Nanobody design against an HTH cro/C1-type domain-containing protein from Pyramidobacter

Target sequence: MLTVVRFERLRRDVSVKDLAARTGVDAGRYRNFERGDKYRKLNDAELEGVAKCLSIPREMFADAKGAPRMMA

Starting nanobody, numbered sequentially along the chain: EVQLQASGGGFVQPGGSLRLSCAASGALSSSGLMGWFRQAPGKEREFVSAIRLLSGGTHYYADSVKGRFTISRDNSKNTVYLQMNSLRAEDTATYYCAWITLTPSYRYKIYWGQGTQVTVSS

Structure prediction before any mutation:
């Protein structure tokens, strides 16, 4: 499975290390989120940080509960 | 209409190698990825590997295949390859080539090729 956030990170050539450094989100937490585990959510501050880093609205890659959206 | 044709699957013993090819017909956006997914019977389709279509060609791999599989692209032929080394029984699956993109209407889309079977067995 491929999450929207992972696609956006990959096509922008942003490493997880780089994203974690730019957002302050724990790299392990982010990896679990982008892997698509529905029990792995990010909080609002984390989601806004990722959204800013990738220049996409959080609603495109996360649902209202903070879980990752899958590619269609 | 973009169509993807995957080939190169087959039967191989554990420890063996296979090389998959995926040729795209039609115009691809340069802002997406091409890559490979696989599906074993009774399991969900899973990501294997992808390569950026923009120059630079950064490669990405699922943890289960790192160090054993290598994705590459032939810039002149709109073709990607998956070199699969040190194959294991758990690599047995139908392998699907994919073009992964954001459409002009801002929809995330995976365009699937027909699968090619890889069987790893003694």

All structures and binding effects here are computed, and none has been measured.

Trial 1. The swaps are L33W in CDR1 and R52E in CDR2. L33 rests against target F7, L10 and R11, while R52 lies along L10, R11 and D13 and hydrogen-bonds to the R11 backbone. Predicted binding is stronger, and this design becomes the incumbent. The pose shifts, leaving W33 on F7 and R11 and E52 without a lasting contact. In the binder's framework, F47 gains target F7 and L10, and Y60 gains R11; binder T58 loses its hydrogen bond to D13, and I100 leaves target L2. A broad indole may suit the F7 ring and the stem of R11, and removing an arginine beside R11 may ease repulsion, but the two effects cannot be separated.

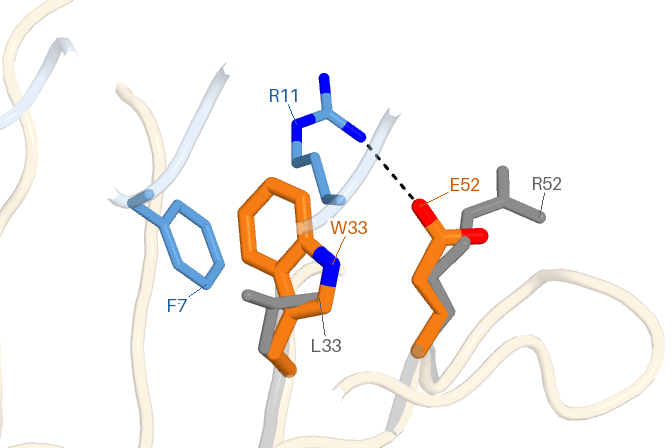
L33W and R52E near target F7 and R11, with the old binder laid onto the new pose, old side chains gray, new ones orange and target residues blue. Dashes in these pictures mark polar contacts in a single prediction; a bond that most other predictions lack is treated as absent in the text.

Trial 2. E52L comes with L102A and Y108G in CDR3. E52 has no regular partner, L102 touches target M60, and Y108 covers V4, F7, E8, M60 and M71 while hydrogen-bonding to E8. By the model, the variant is far less likely to bind. No reliable pose emerges. Stripping away the tyrosine ring and trimming the leucine probably empties much of the hydrophobic interface.

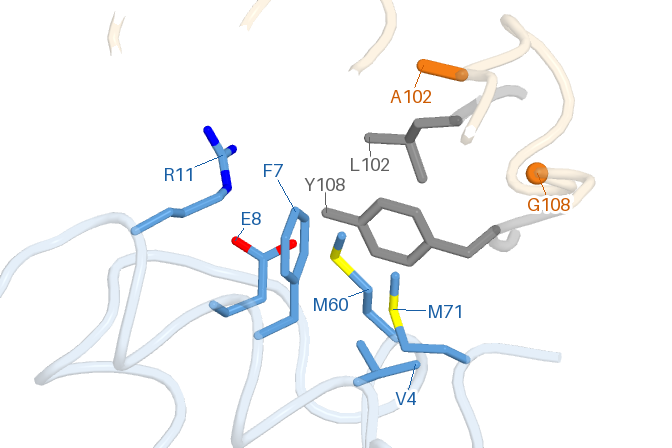
Y108G and L102A laid onto the earlier pose, with target V4, F7, E8, M60 and M71.

Trial 3. Y106L changes a CDR3 residue that leans on target M60. The swap is expected to help and is carried forward. L106 keeps M60 and also reaches P57 in a target loop, although binder F47 loses F7 and binder K66 loses a salt bridge to D13. A compact, branched side chain seems to fit this nonpolar patch better than a flat phenol.

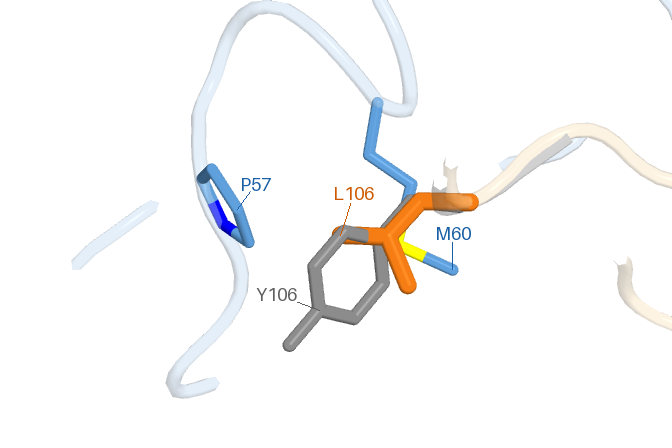
Y106L beside target P57 and M60.

Trial 4. L102F, Y108H and I110L all fall in CDR3. L102 sits on target M60, Y108 spans V4, F7, M60 and M71 with its bond to E8, and I110 touches the terminal A72. Predicted affinity is much lower, and the model cannot place the binder with confidence. A smaller, more polar ring at 108 or crowding at 102 could be responsible.

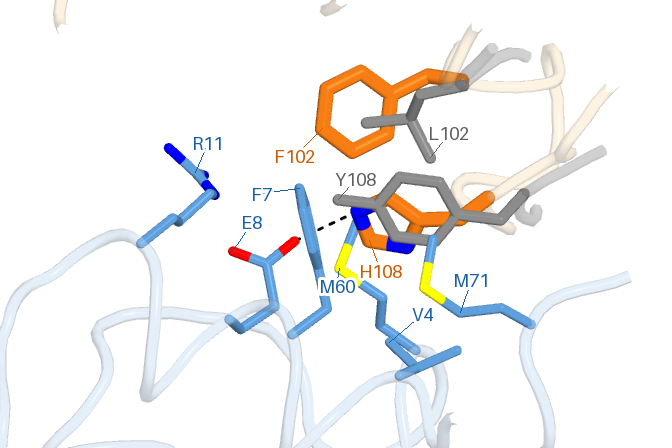
Y108H and L102F with target V4, F7, E8, M60 and M71.

Trial 5. This trial combines I100V, L102F and K109E in CDR3. I100 grazes target M71, L102 contacts M60, and K109 has no stable partner. Together the swaps are expected to hurt badly, and they leave no dependable pose. L102F recurs from trial 4, which raises the suspicion that a rigid ring fits poorly against M60, though it is not tested alone.

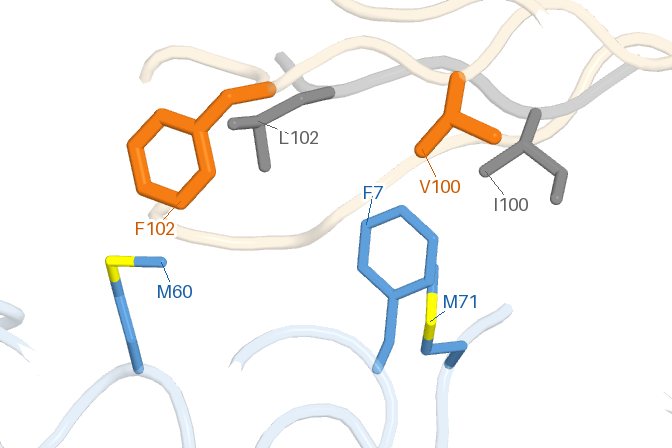
I100V and L102F near target F7, M60 and M71.

Trial 6. A50S in CDR2 is paired with I100L. A50 only brushes target F7, and I100 does the same to M71. Predicted binding is much weaker. S50 still brushes F7, L100 now packs against it, and binder Y60 gains target L10, so the contacts do not explain the loss. A hydroxyl in nonpolar surroundings, or altered support for CDR3, may carry a cost.

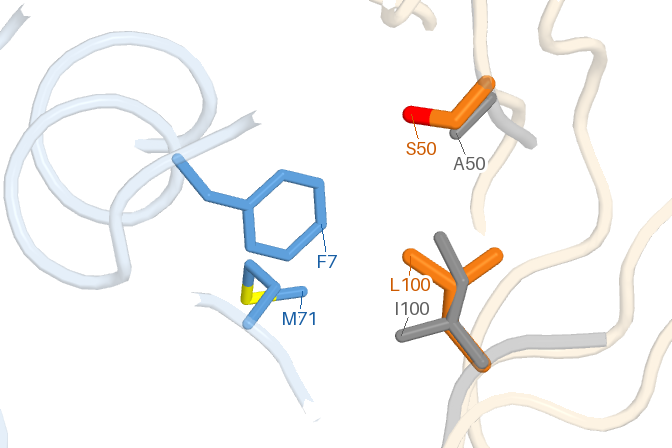
I100L and A50S with target F7 and M71.

Trial 7. Y108H is the only swap, replacing the ring that lies across target V4, F7, M60 and M71 and hydrogen-bonds to E8. Predicted affinity falls sharply. H108 packs against V4, F7, E8 and M71 and keeps the hydrogen bond, and binder Y60 picks up L10, but 108 no longer reaches M60. A bond to E8 is therefore not enough; the site appears to need tyrosine's reach and larger nonpolar face. This swap could by itself account for trial 4.

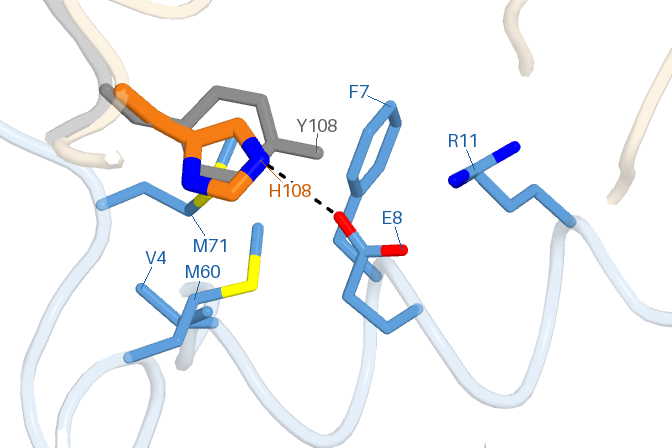
Y108H among target V4, F7, E8, M60 and M71.

Trial 8. L102I and I110V alter the aliphatic residues touching target M60 and A72, respectively. The model rates the variant less likely to bind. V110 retains A72, whereas I102 makes only glancing contact with M60. Branching closer to the backbone may pull 102 away from the methionine, though the shorter side chain at 110 could also contribute.

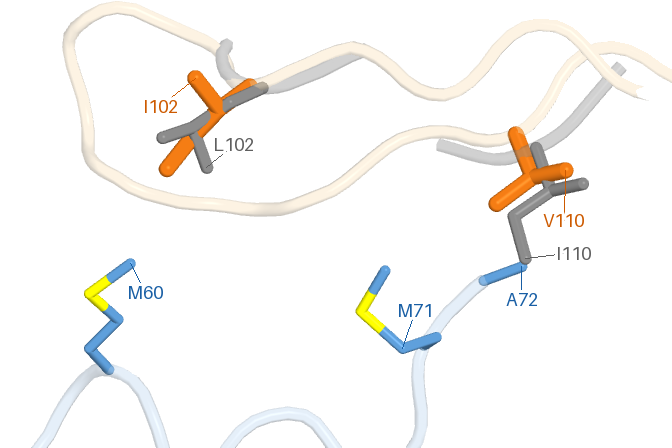
I110V and L102I with target M60, M71 and A72.

Trial 9. L102F, L106F and Y108W enlarge three CDR3 side chains. All of the originals touch target M60; L106 also meets P57, and Y108 meets V4, F7, E8 and M71. The combination is expected to hurt greatly. The binder moves, so that W108 lands on target S55, I56 and P57, F102 skims target S55, and F106 holds no contact. The patch around M60 probably cannot accommodate so much aromatic bulk at once.

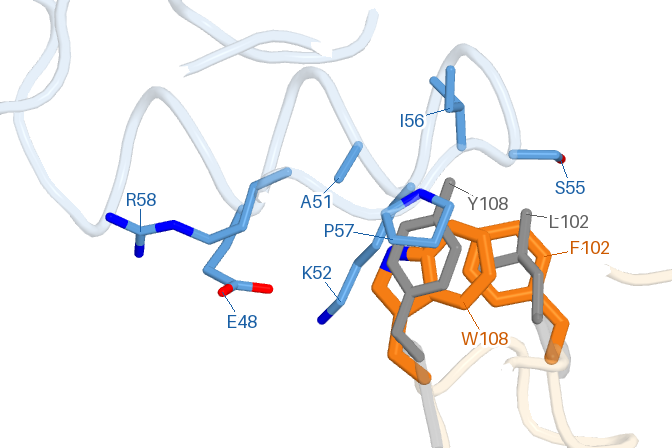
Y108W and L102F near target S55, I56 and P57, with the old binder laid onto the new pose.

Trial 10. The swaps are I100F, Y108L and I110L. In the incumbent, I100 grazes target M71, Y108 fills its site beside F7 and E8, and I110 rests on A72. Predicted binding is far weaker, with no well-defined pose. Leucine at 108 is hydrophobic but offers neither a flat ring nor a hydrogen bond to E8, and phenylalanine at 100 may add crowding.

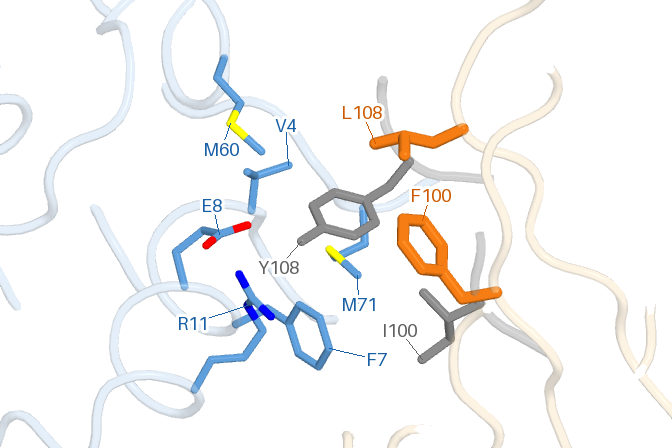
Y108L and I100F laid onto the earlier pose, with target V4, F7, E8, M60 and M71.

Trial 11. K109E reverses the charge of a CDR3 residue with no consistent target contact. Predicted affinity is essentially unchanged, and the incumbent stays. E109 just reaches target A72, while binder F47 regains F7 and binder W112 meets M1. Charge seems to matter little here, which points to I100V, L102F or the combination as the problem in trial 5.

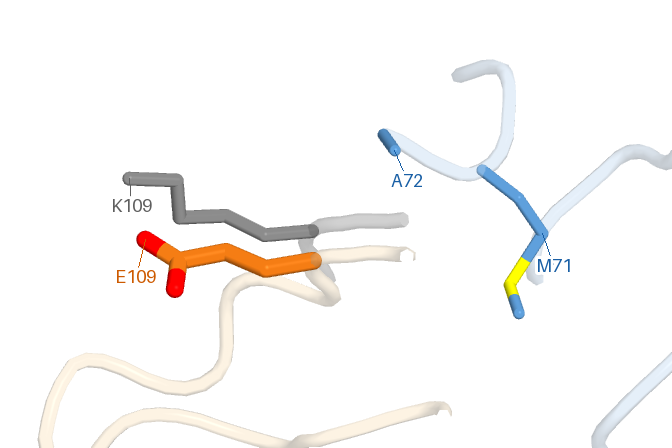
K109E near target M71 and A72.

Trial 12. L54R and T58S in CDR2 accompany I110L. Neither L54 nor T58 holds a target contact, and I110 touches A72. This variant is more likely to bind, by the model, and becomes the incumbent with all three swaps. R54 and S58 stay clear of the target, while L110 packs against M71 as well as A72. Fuller coverage of the target's tail is a plausible reason, but indirect effects from CDR2 cannot be excluded. I110L now looks an unlikely cause of the losses in trials 4 and 10.

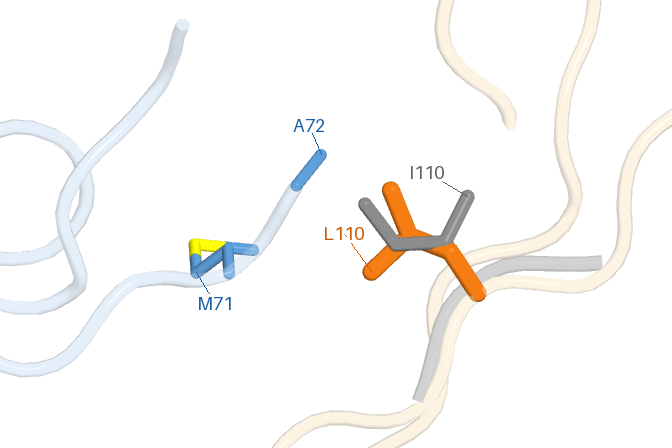
I110L beside target M71 and A72.

Trial 13. R107Q and Y108V change neighbors in CDR3. R107 lies near the like-charged target R69, and Y108 contacts V4, F7, E8, M60 and M71. Predicted affinity is far lower, and the model settles on no convincing pose. Any relief of repulsion is probably outweighed by valine's inability to span the tyrosine site or bond to E8.

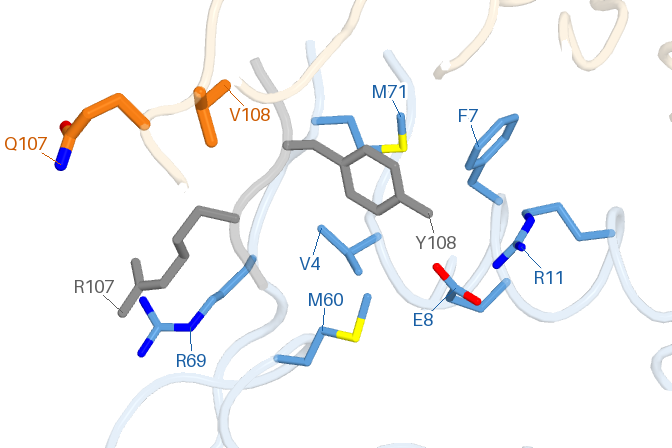
Y108V and R107Q laid onto the earlier pose, with target F7, E8, M60, R69 and M71.

Trial 14. I100A shortens the residue at the edge of target M71, and Y108H replaces the tyrosine bonded to E8. The pair is expected to hurt severely and yields no trustworthy pose. Since histidine alone is costly in trial 7, the result says little about alanine at 100.

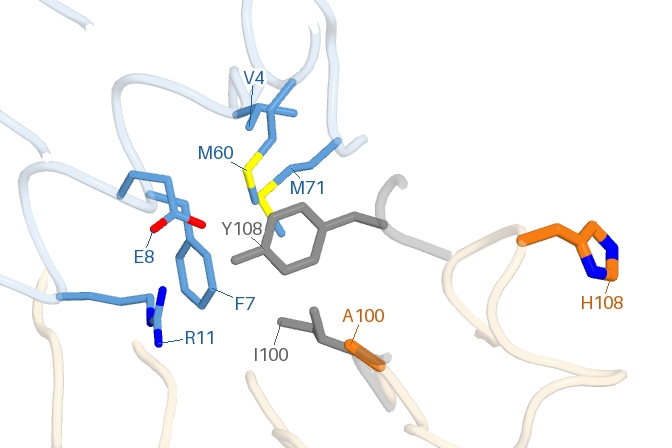
Y108H and I100A laid onto the earlier pose, with target V4, F7, E8, M60 and M71.

Trial 15. Y108N and L110Q put amides in place of the tyrosine over target V4, F7, E8, M60 and M71 and the leucine on M71 and A72. The model finds binding much less likely, and the binder's placement becomes uncertain. Amides can form hydrogen bonds, but are presumably poor partners for this largely hydrophobic surface.

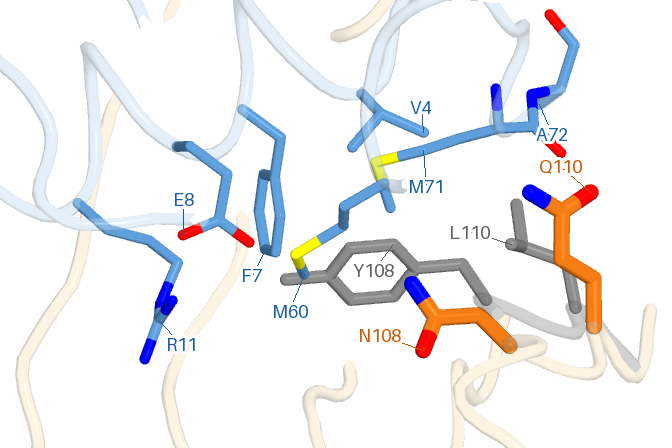
Y108N and L110Q laid onto the earlier pose, with target F7, E8, M60, M71 and A72.

Trial 16. G32A in CDR1 and S55G in CDR2 change binder residues with no persistent target contact. Predicted binding is about the same, so neither swap is kept. Both positions remain off the interface, which probably explains the tolerance, and binder Y60 gains target F7 without evident benefit.

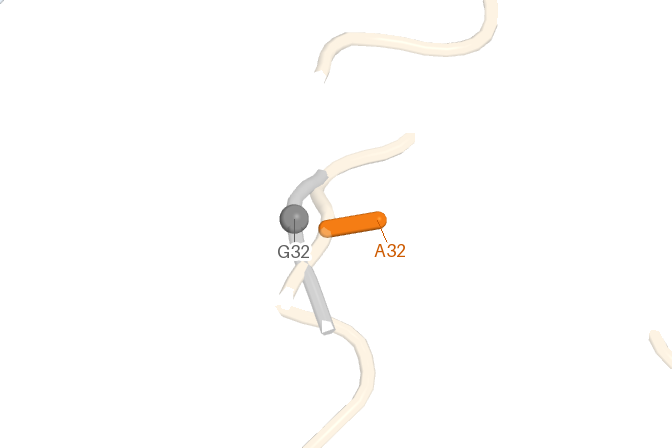
G32A, with no target residue close enough to be drawn.

The best design is the incumbent from trial 12, carrying L33W, R52E, L54R, T58S, Y106L and I110L. Its predicted binding is far stronger than that of the starting nanobody, and its interface is modelled with confidence.

Final sequence: EVQLQASGGGFVQPGGSLRLSCAASGALSSSGWMGWFRQAPGKEREFVSAIELRSGGSHYYADSVKGRFTISRDNSKNTVYLQMNSLRAEDTATYYCAWITLTPSLRYKLYWGQGTQVTVSS

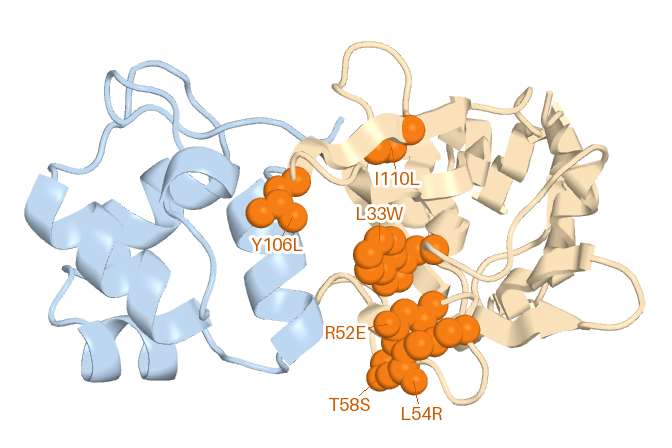
The whole final complex, with the target pale blue, the binder pale orange and side chains that differ from the start as orange spheres.

For this target, the predictions favor close hydrophobic packing centered on binder Y108, whose ring covers helical V4, F7, E8 and M60 and loop residue M71 while hydrogen-bonding to E8. Around it they favor leucines: at 102 against target M60, at 106 against P57 and M60, and at 110 against M71 and A72. Binder W33 and Y60 cover the helix face formed by F7, L10 and R11. The framework holds the target's N-terminus, with F37 on L2, F47 on L2 and L10, E44 on M1, and a backbone hydrogen bond from R45 to M1. Only Y108 and L106 among these have support from single swaps.

The predictions argue most strongly against replacing Y108, since every variant that does so has much weaker modelled binding. On evidence from combined swaps, they also favor keeping A50 and I100, and avoiding extra aromatic bulk around target M60, branching near the backbone at 102, and a polar side chain at 110. Binder positions 32, 55 and 109 appear tolerant, and removing the like-charge pairing of binder R107 with target R69 remains untested on its own.